Biochemist: The target is an acyltransferase from Pseudomonadota.

Target sequence: MRNILKLDRAYPFPVALGARISNPDNLTFHPDNLDNFQSPGLYLQNFSGHVTLGHGCYLAPNVGIITANHDPRHPDTHLPAEDVVIGEHCWIGMNSVVLPGVILGPRTVVGAGSVVTRPFPEGNCIVAGAPARVIRRF

Starting binder sequence: RSFKDLTADEFLDLLREFVRDFAGSKDPEEAREEMRERLEEYADEDDPDFEEYLELFYAQFFAR

Computed backbone of the complex, before any changes:
């Protein structure tokens, strides 16, 4: 393999210059997710944890999905990774962050600007806020 | 009518329509009023949650 450019992130599928996936091997997705990887500011921080995206998901601009938090006692290190699962037909609103270990059930809508700190595995709901809470169940 | 009457799939379909119609809009004030008019088709204007839902949709497209 040769990379004669300064762009060192070679992805096995299309990813926009403004998006970043730290490890494409730690990602499971359906082909209809490919448009999400064109979303500006998308950051999948999955160098050690796995991210699963169900079919039909929408990841709005500037969404972060994080599989390992920094250790607050040793800020240059990370706590053990926890996988993130985004269920089918979820909507992750712009400027939201999904934290390690989160499981979103099908048809979960994350309102813009939210920080999702815990699982919502039943789905069929709208969650919003920092930290996110259920604001509506369908 | 009320926003409480929407199913999850109907709500998601509306979000998808709004991406098509409002993503990349250059006039946030005009877009907000268009969103209000569209949402009035789904809930009465005096629905006590109307402004909260308008803000939910608006914030998806116009960051602060």
């Amino acid at each position: 393999m040769r990379n004669i450019l300064k762009l060192d992130r070679a992805y096995p599928f299309p990813v926009a210059l403004g998006a970043r996936i730290s490890n494409p091997d730690n990602l499971t997705f359906h082909p209809d997710n490919l448009d999400n990887f064109q979303s500006p500011g998308l950051y999948l921080q999955n160098f050690s944890g796995h991210v699963t995206l169900g079919h039909g998901c929408y990841l709005a601009p500037n969404v972060g999905i994080i599989t390992a938090n920094h250790d607050p006692r040793h800020p240059d290190t990370h706590l053990p990774a926890e996988d993130v699962v985004i269920g089918e037909h979820c909507w992750i609103g712009m400027n939201s962050v999904v934290l390690p270990g989160v499981i979103l059930g099908p048809r979960t809508v994350v309102g813009a600007g939210s920080v999702v700190t815990r699982p919502f595995p039943e789905g069929n709901c709208i969650v919003a806020g920092a930290p996110a809470r259920v604001i509506r169940r369908f | 009518r009320s926003f409480k009457d929407l199913t999850a799939d109907e709500f998601l379909d509306l979000l998808r329509e709004f991406v098509r119609d409002f993503a990349g809009s250059k006039d946030p004030e005009e877009a907000r009023e268009e969103m209000r008019e569209r949402l009035e088709e789904y809930a009465d204007e005096d629905d006590p949650d109307f402004e909260e839902y308008l803000e939910l949709f608006y914030a998806q497209f116009f960051a602060r």

Structural biologist: Every structure and every effect on binding here comes from computational prediction rather than measurement.

Biochemist: Is L6→F, in the binder's opening loop, likely to strengthen binding?

Structural biologist: No, it is probably neutral. L6 hydrogen-bonds through its backbone to the target's R136, whereas phenylalanine only grazes R136 and F138. The larger hydrophobic side chain brings no apparent benefit, so the starting design remains the current lead.

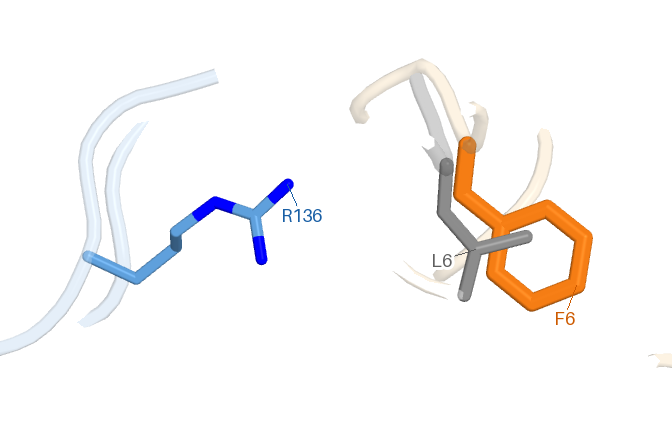
L6→F beside R136, with the old side chain in gray, the new one in orange and the target in blue. The close-ups each come from a single predicted structure, whose polar contacts are dashed; the text follows the consensus of the predictions, so the two can differ.

Biochemist: Does K4→F/A8→N/R16→Q, spanning that loop and helix 1, reduce affinity?

Structural biologist: Yes, predicted affinity falls sharply. K4 had a backbone hydrogen bond to the target's R136, A8 rested against R107 and F138, and R16 skimmed G56, H89 and W91. The variant cannot be placed reliably on the target, and no single substitution can be blamed.

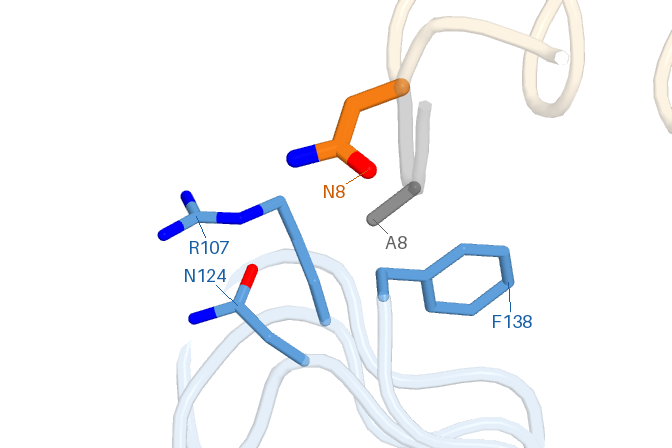
A8→N near the target's R107, N124 and F138, with the variant laid onto the earlier design's pose.

Biochemist: Compared with the current lead, does L15→V in helix 1 improve binding?

Structural biologist: No, predicted binding declines steeply. L15 lies against the target's W91 and V109, and with valine no dependable binding arrangement emerges. Valine is also hydrophobic, but it is shorter and less suited to helices, so it may fail to fill that space.

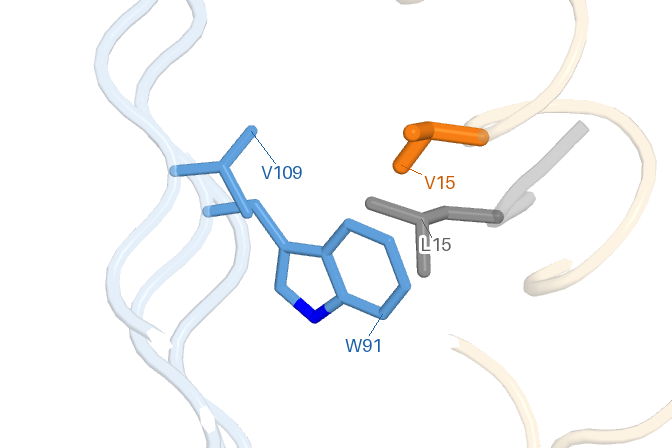
L15→V beside the target's W91 and V109.

Biochemist: Is L56→F in helix 3 likely to strengthen binding?

Structural biologist: Yes, likely, and this design becomes the current lead. Leucine hardly reaches the target's I135, while phenylalanine settles against V109, G111, I126 and I135. Its broad ring presumably covers this nonpolar patch better. Nearby, the binder's F11 loses contact with V109, and its Q60 trades a hydrogen bond to W91 for one to the backbone of A112.

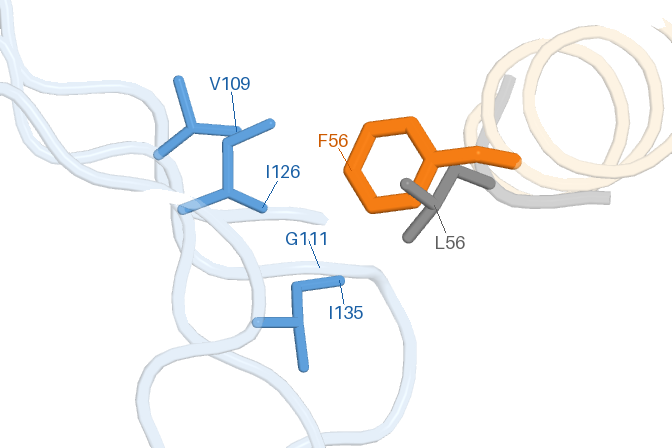
L56→F among the target's V109, G111, I126 and I135.

Biochemist: Does A8→V in helix 1 reduce affinity?

Structural biologist: No, predicted affinity holds steady. Valine keeps alanine's contacts with the target's R107 and F138 and also reaches N124. There seems to be room for a little more bulk, but no clear reward, and the current lead keeps alanine.

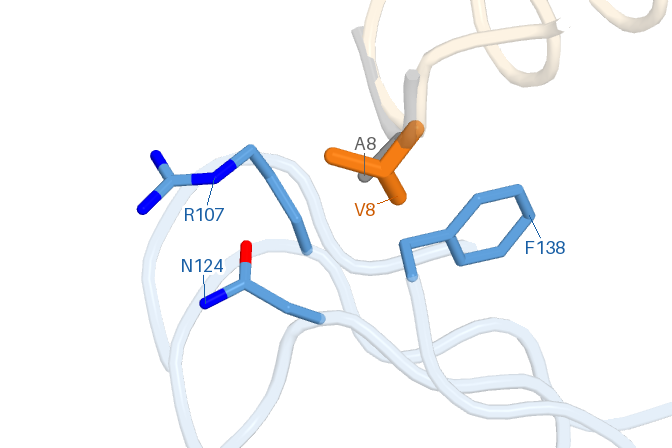
A8→V beside the target's R107, N124 and F138.

Biochemist: Does F3→Y, in the opening loop, improve on the current lead?

Structural biologist: No, predicted binding declines, so phenylalanine stays. Both residues make a backbone hydrogen bond to the target's R136, and the binder's Q60 even regains its bond to W91. These contacts don't explain why adding a hydroxyl hurts.

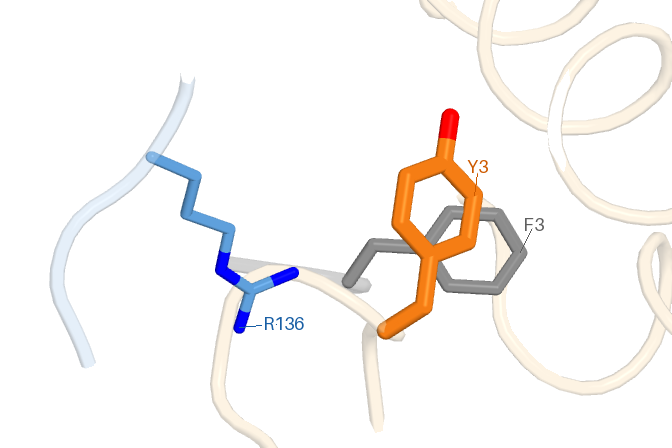
F3→Y beside the target's R136.

Biochemist: Is Y53→F in helix 3 likely to strengthen binding?

Structural biologist: No, it probably weakens it. Y53 hydrogen-bonds to the target's R136, while phenylalanine, lacking the hydroxyl, only leans against it. The binder's F11 recovers its contact with V109, but that apparently cannot replace a polar partner for the arginine. Tyrosine stays.

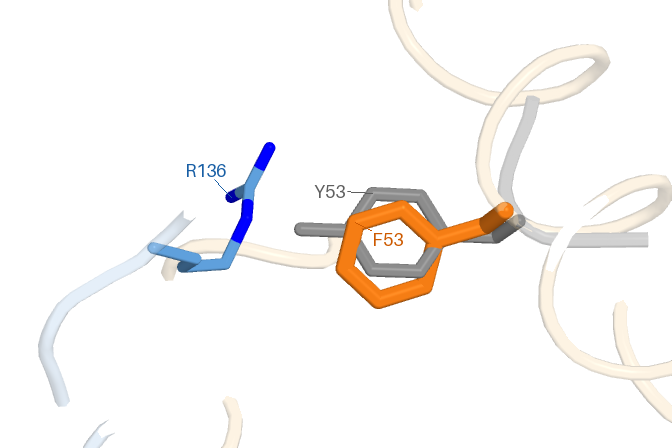
Y53→F beside the target's R136.

Biochemist: With F56 now in place, does L15→V reduce affinity?

Structural biologist: Yes, predicted affinity again drops sharply. Without leucine against the target's W91 and V109, the binder's placement becomes uncertain. The added packing from helix 3 does not seem to compensate for a shorter side chain in helix 1.

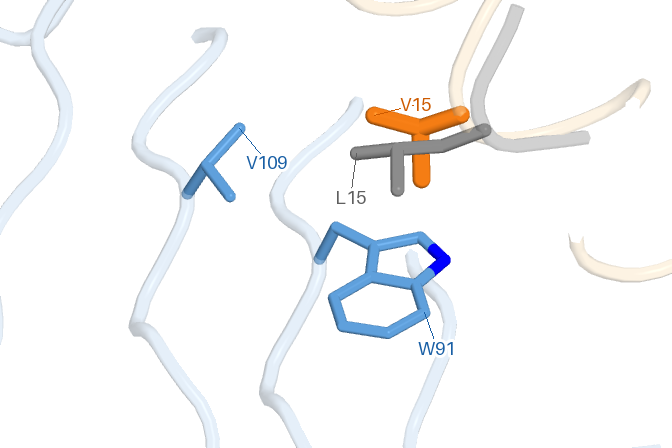
L15→V in the F56 design, beside the target's W91 and V109.

Biochemist: Does A59→L in helix 3 bind better than the current lead?

Structural biologist: No, predicted binding is on a par. Alanine and leucine alike only brush the target's M94 and A112. The extra hydrophobic surface seems to find little to cover, and the substitution is not kept.

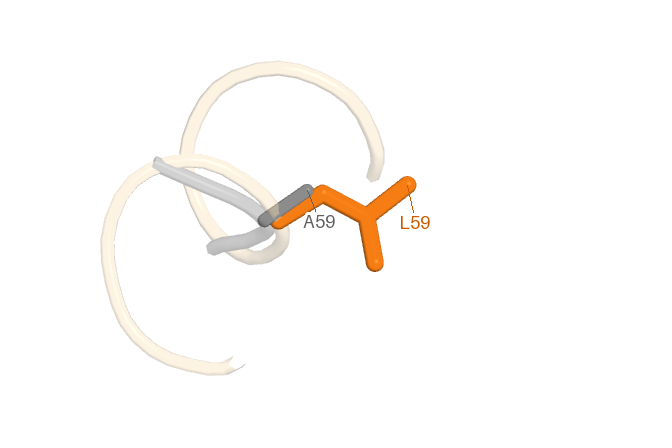
A59→L, with no target residue close enough to be drawn.

Biochemist: Is L6→E, back in the opening loop, likely to strengthen binding?

Structural biologist: No, it probably weakens it greatly. Glutamate keeps the backbone hydrogen bond to the target's R136 and adds a salt bridge to it, and the binder's F11 regains V109, so the contacts don't account for the loss. Since phenylalanine was tolerated, the loop may need a hydrophobic residue here to hold its shape. Leucine stays.

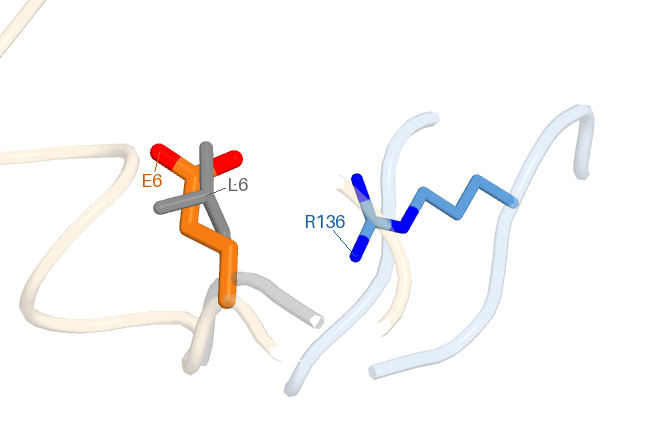
L6→E beside the target's R136.

Biochemist: Does F3→H/L15→G/F62→L, covering helix 1 and both end loops, reduce affinity?

Structural biologist: Yes, predicted affinity plunges, and no convincing complex emerges. F3 had its backbone bond to the target's R136, L15 sat against W91 and V109, and F62 grazed M94. Glycine removes a side chain and tends to destabilize helices, so it is a plausible culprit given the valine results, but this design does not isolate it.

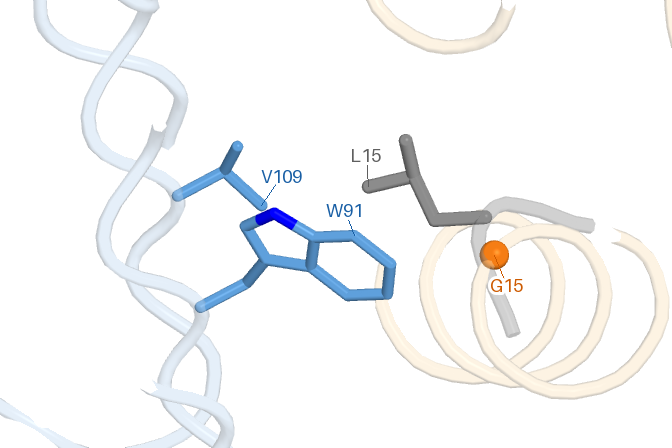
L15→G beside the target's W91 and V109.

Biochemist: Does F56→S in helix 3 improve on the current lead?

Structural biologist: No, predicted binding declines heavily. Small, polar serine makes no lasting contact where the ring covered the target's V109, G111, I126 and I135. The binder's Q60 also lets go of A112, though it regains W91 and F11 returns to V109. With the leucine comparison, this suggests the patch wants a large hydrophobic partner.

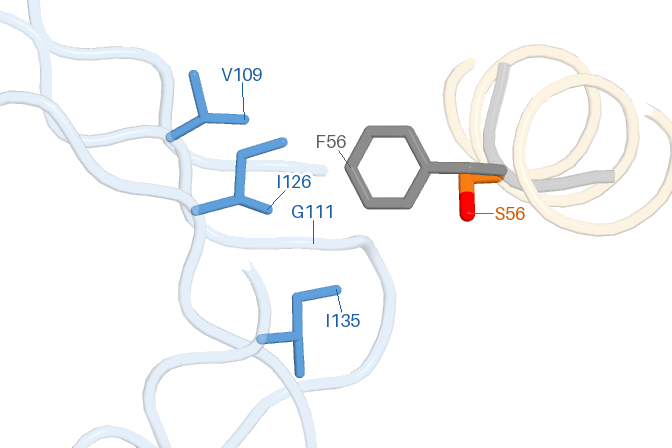
F56→S near the target's V109, G111, I126 and I135.

Biochemist: Is Q60→L, also in helix 3, likely to strengthen binding?

Structural biologist: No, it probably weakens it a great deal. Glutamine fits against the target's G111 and A112 and hydrogen-bonds to the A112 backbone. Leucine still touches A112, but its side chain cannot make that bond. In the binder's helix 1, L12 loses V109 and V19 loses Y58, although F11 regains V109. The amide may help position the whole binder, and it stays.

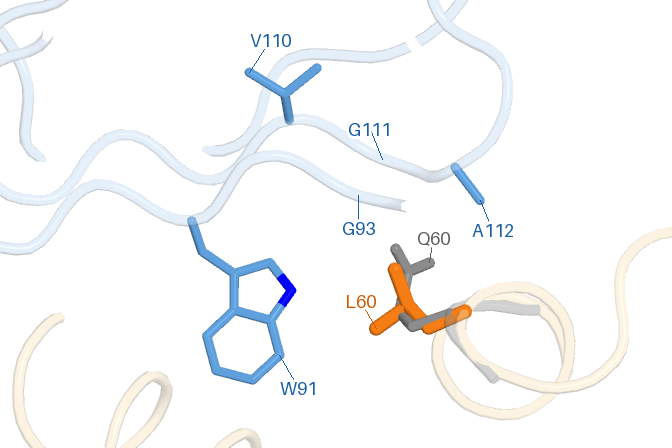
Q60→L near the target's W91, G93, V110, G111 and A112.

Biochemist: Does F3→D in the opening loop reduce affinity?

Structural biologist: Yes, affinity is predicted to decrease. The binder's backbone bonds to the target's R136 disappear at both positions 3 and 6, and Q60 packs less against A112. The binder's D49 gains a salt bridge to R136 and F11 regains V109, but the design still falls short. As with tyrosine, greater polarity here may unsettle the loop.

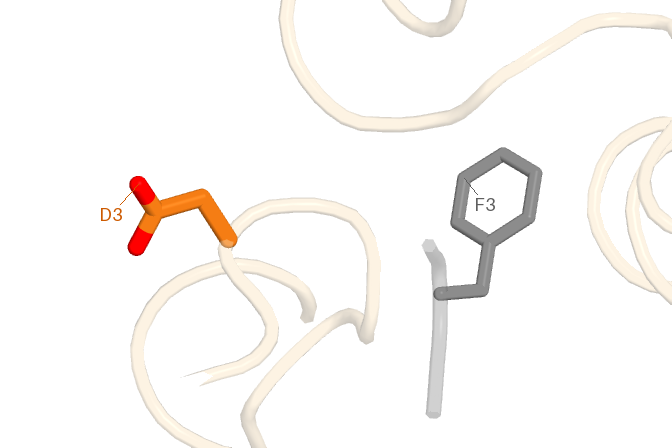
F3→D, with the old binder laid onto the new pose and no target residue close enough to be drawn.

Biochemist: Compared with the current lead, does V19→R in helix 1 improve binding?

Structural biologist: Yes, predicted binding improves greatly, making this the current lead. Arginine lies against the target's Y58 and W91, as valine did, and the binder's A63 now meets M94. A long side chain with a flat, positively charged tip can interact favorably with aromatic rings, which may explain the gain despite the unchanged partners.

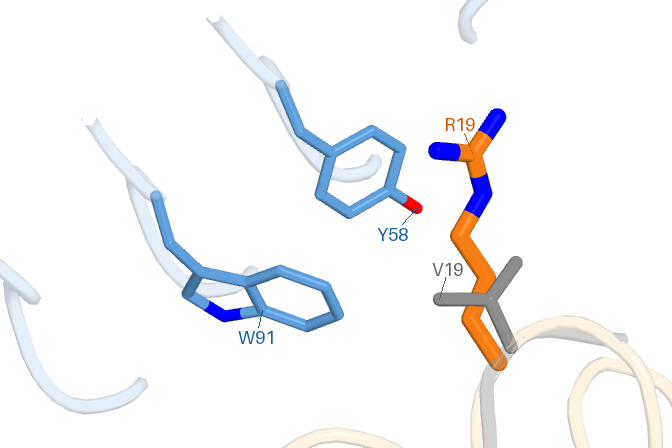
V19→R beside the target's Y58 and W91.

Biochemist: Is L15→R, one helical turn away, likely to strengthen binding?

Structural biologist: No, it probably weakens it severely. Leucine's packing against the target's W91 and V109 gives way to a complex with no reliable arrangement. Burying a long, charged side chain there is presumably costly. Together with valine, this points to a need for both the right size and nonpolar character, so leucine stays.

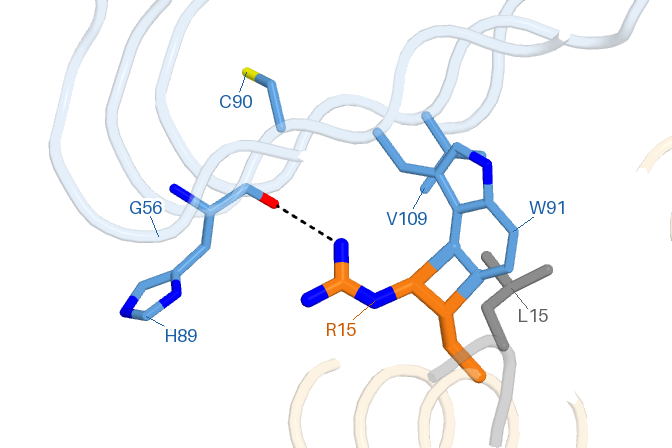
L15→R near the target's G56, H89, C90, W91 and V109.

Biochemist: Does R19→Y in helix 1 reduce affinity?

Structural biologist: Yes, predicted affinity decreases, and arginine is retained. Tyrosine touches the same target residues, Y58 and W91, so the partners alone don't explain it. Arginine outperforms both a small aliphatic and a large aromatic residue, suggesting that its charge or flexible reach matters more than bulk.

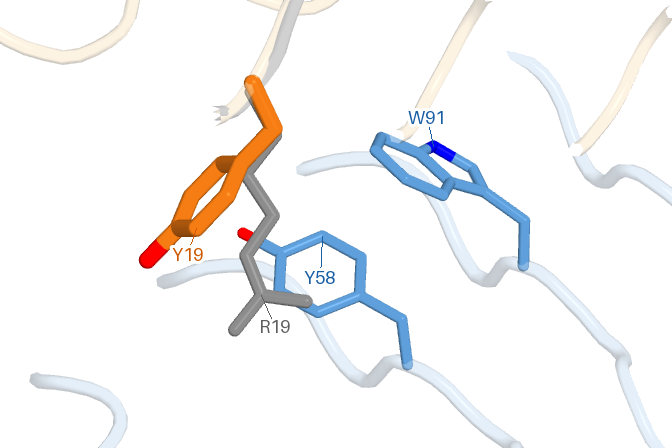
R19→Y beside the target's Y58 and W91.

Biochemist: Does F3→L/A8→V/A63→P, in helix 1 and the two end loops, improve on the current lead?

Structural biologist: Yes, predicted binding improves, and all three pass into the current lead. The contacts persist: L3 bonds through its backbone to the target's R136, V8 rests on R107 and F138, and P63 on M94. Leucine keeps position 3 hydrophobic and proline may stiffen the tail, but none can be credited individually. A8→V alone was neutral in an earlier design.

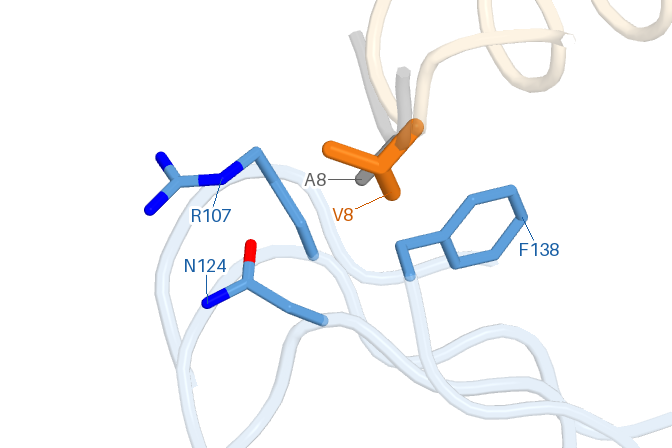
A8→V beside the target's R107, N124 and F138.

Biochemist: Is K4→F/L12→W/R16→Q, in the opening loop and helix 1, likely to strengthen binding?

Structural biologist: No, it probably weakens it considerably, so none is kept. F4 retains the backbone bond to the target's R136 and adds packing there, but the binder's L3 loses its bond. W12 leaves leucine's partners, R107 and V109, for H89, C90 and W91. Q16 grazes only W91, where arginine also skimmed G56 and H89. Tryptophan may be too bulky for leucine's place, but K4→F and R16→Q also appeared in an earlier design that fared poorly, so the cause is unresolved.

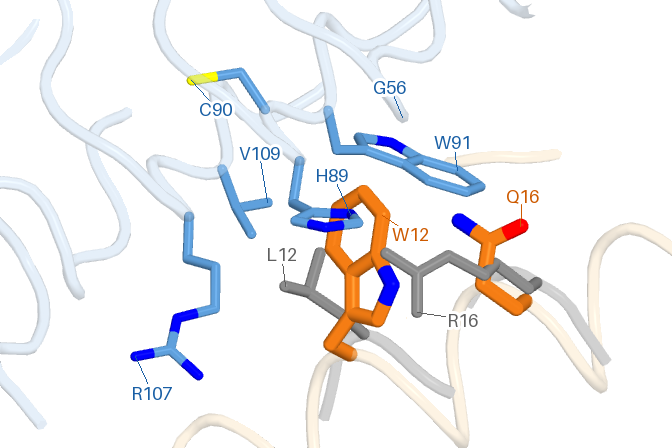
L12→W and R16→Q near the target's G56, H89, C90, W91, R107 and V109.

Biochemist: Which design is best overall?

Structural biologist: The one carrying F3→L/A8→V/V19→R/L56→F/A63→P. It is predicted to bind far better than the starting design, with a confidently modelled interface.

Final binder sequence: RSLKDLTVDEFLDLLREFRRDFAGSKDPEEAREEMRERLEEYADEDDPDFEEYLEFFYAQFFPR

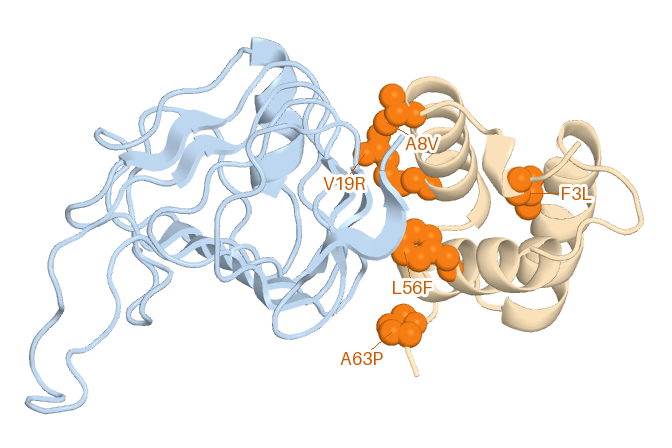
The whole final complex, with the target in pale blue, the binder in pale orange and the side chains that differ from the start as orange spheres.

Biochemist: So what does this target want from a binder?

Structural biologist: The predictions favor hydrophobic packing on its strands, supported by a few well-placed polar groups. In the binder's helix 1, that means leucine at 15 against the target's W91 and V109, and arginine at 19 against Y58 and W91. The binder's V8, F11 and L12 extend the packing across R107, V109, I126 and F138, with alanine also acceptable at 8.

In helix 3, they favor phenylalanine at 56 over the target's V109, G111, I126 and I135, tyrosine at 53 to hydrogen-bond with R136, and glutamine at 60 to bond with the A112 backbone. The binder's F61 and P63 add contacts with W91 and M94. The opening loop holds the target's R136 through backbone bonds from positions 3, 4 and 6, and seems to prefer hydrophobic side chains at 3 and 6.

The predictions argue against shrinking or charging position 15, putting a small polar residue at 56, or removing the hydrogen-bonding groups at 53 and 60. They also discourage acidic residues at 3 and 6, even when a salt bridge to the target's R136 results.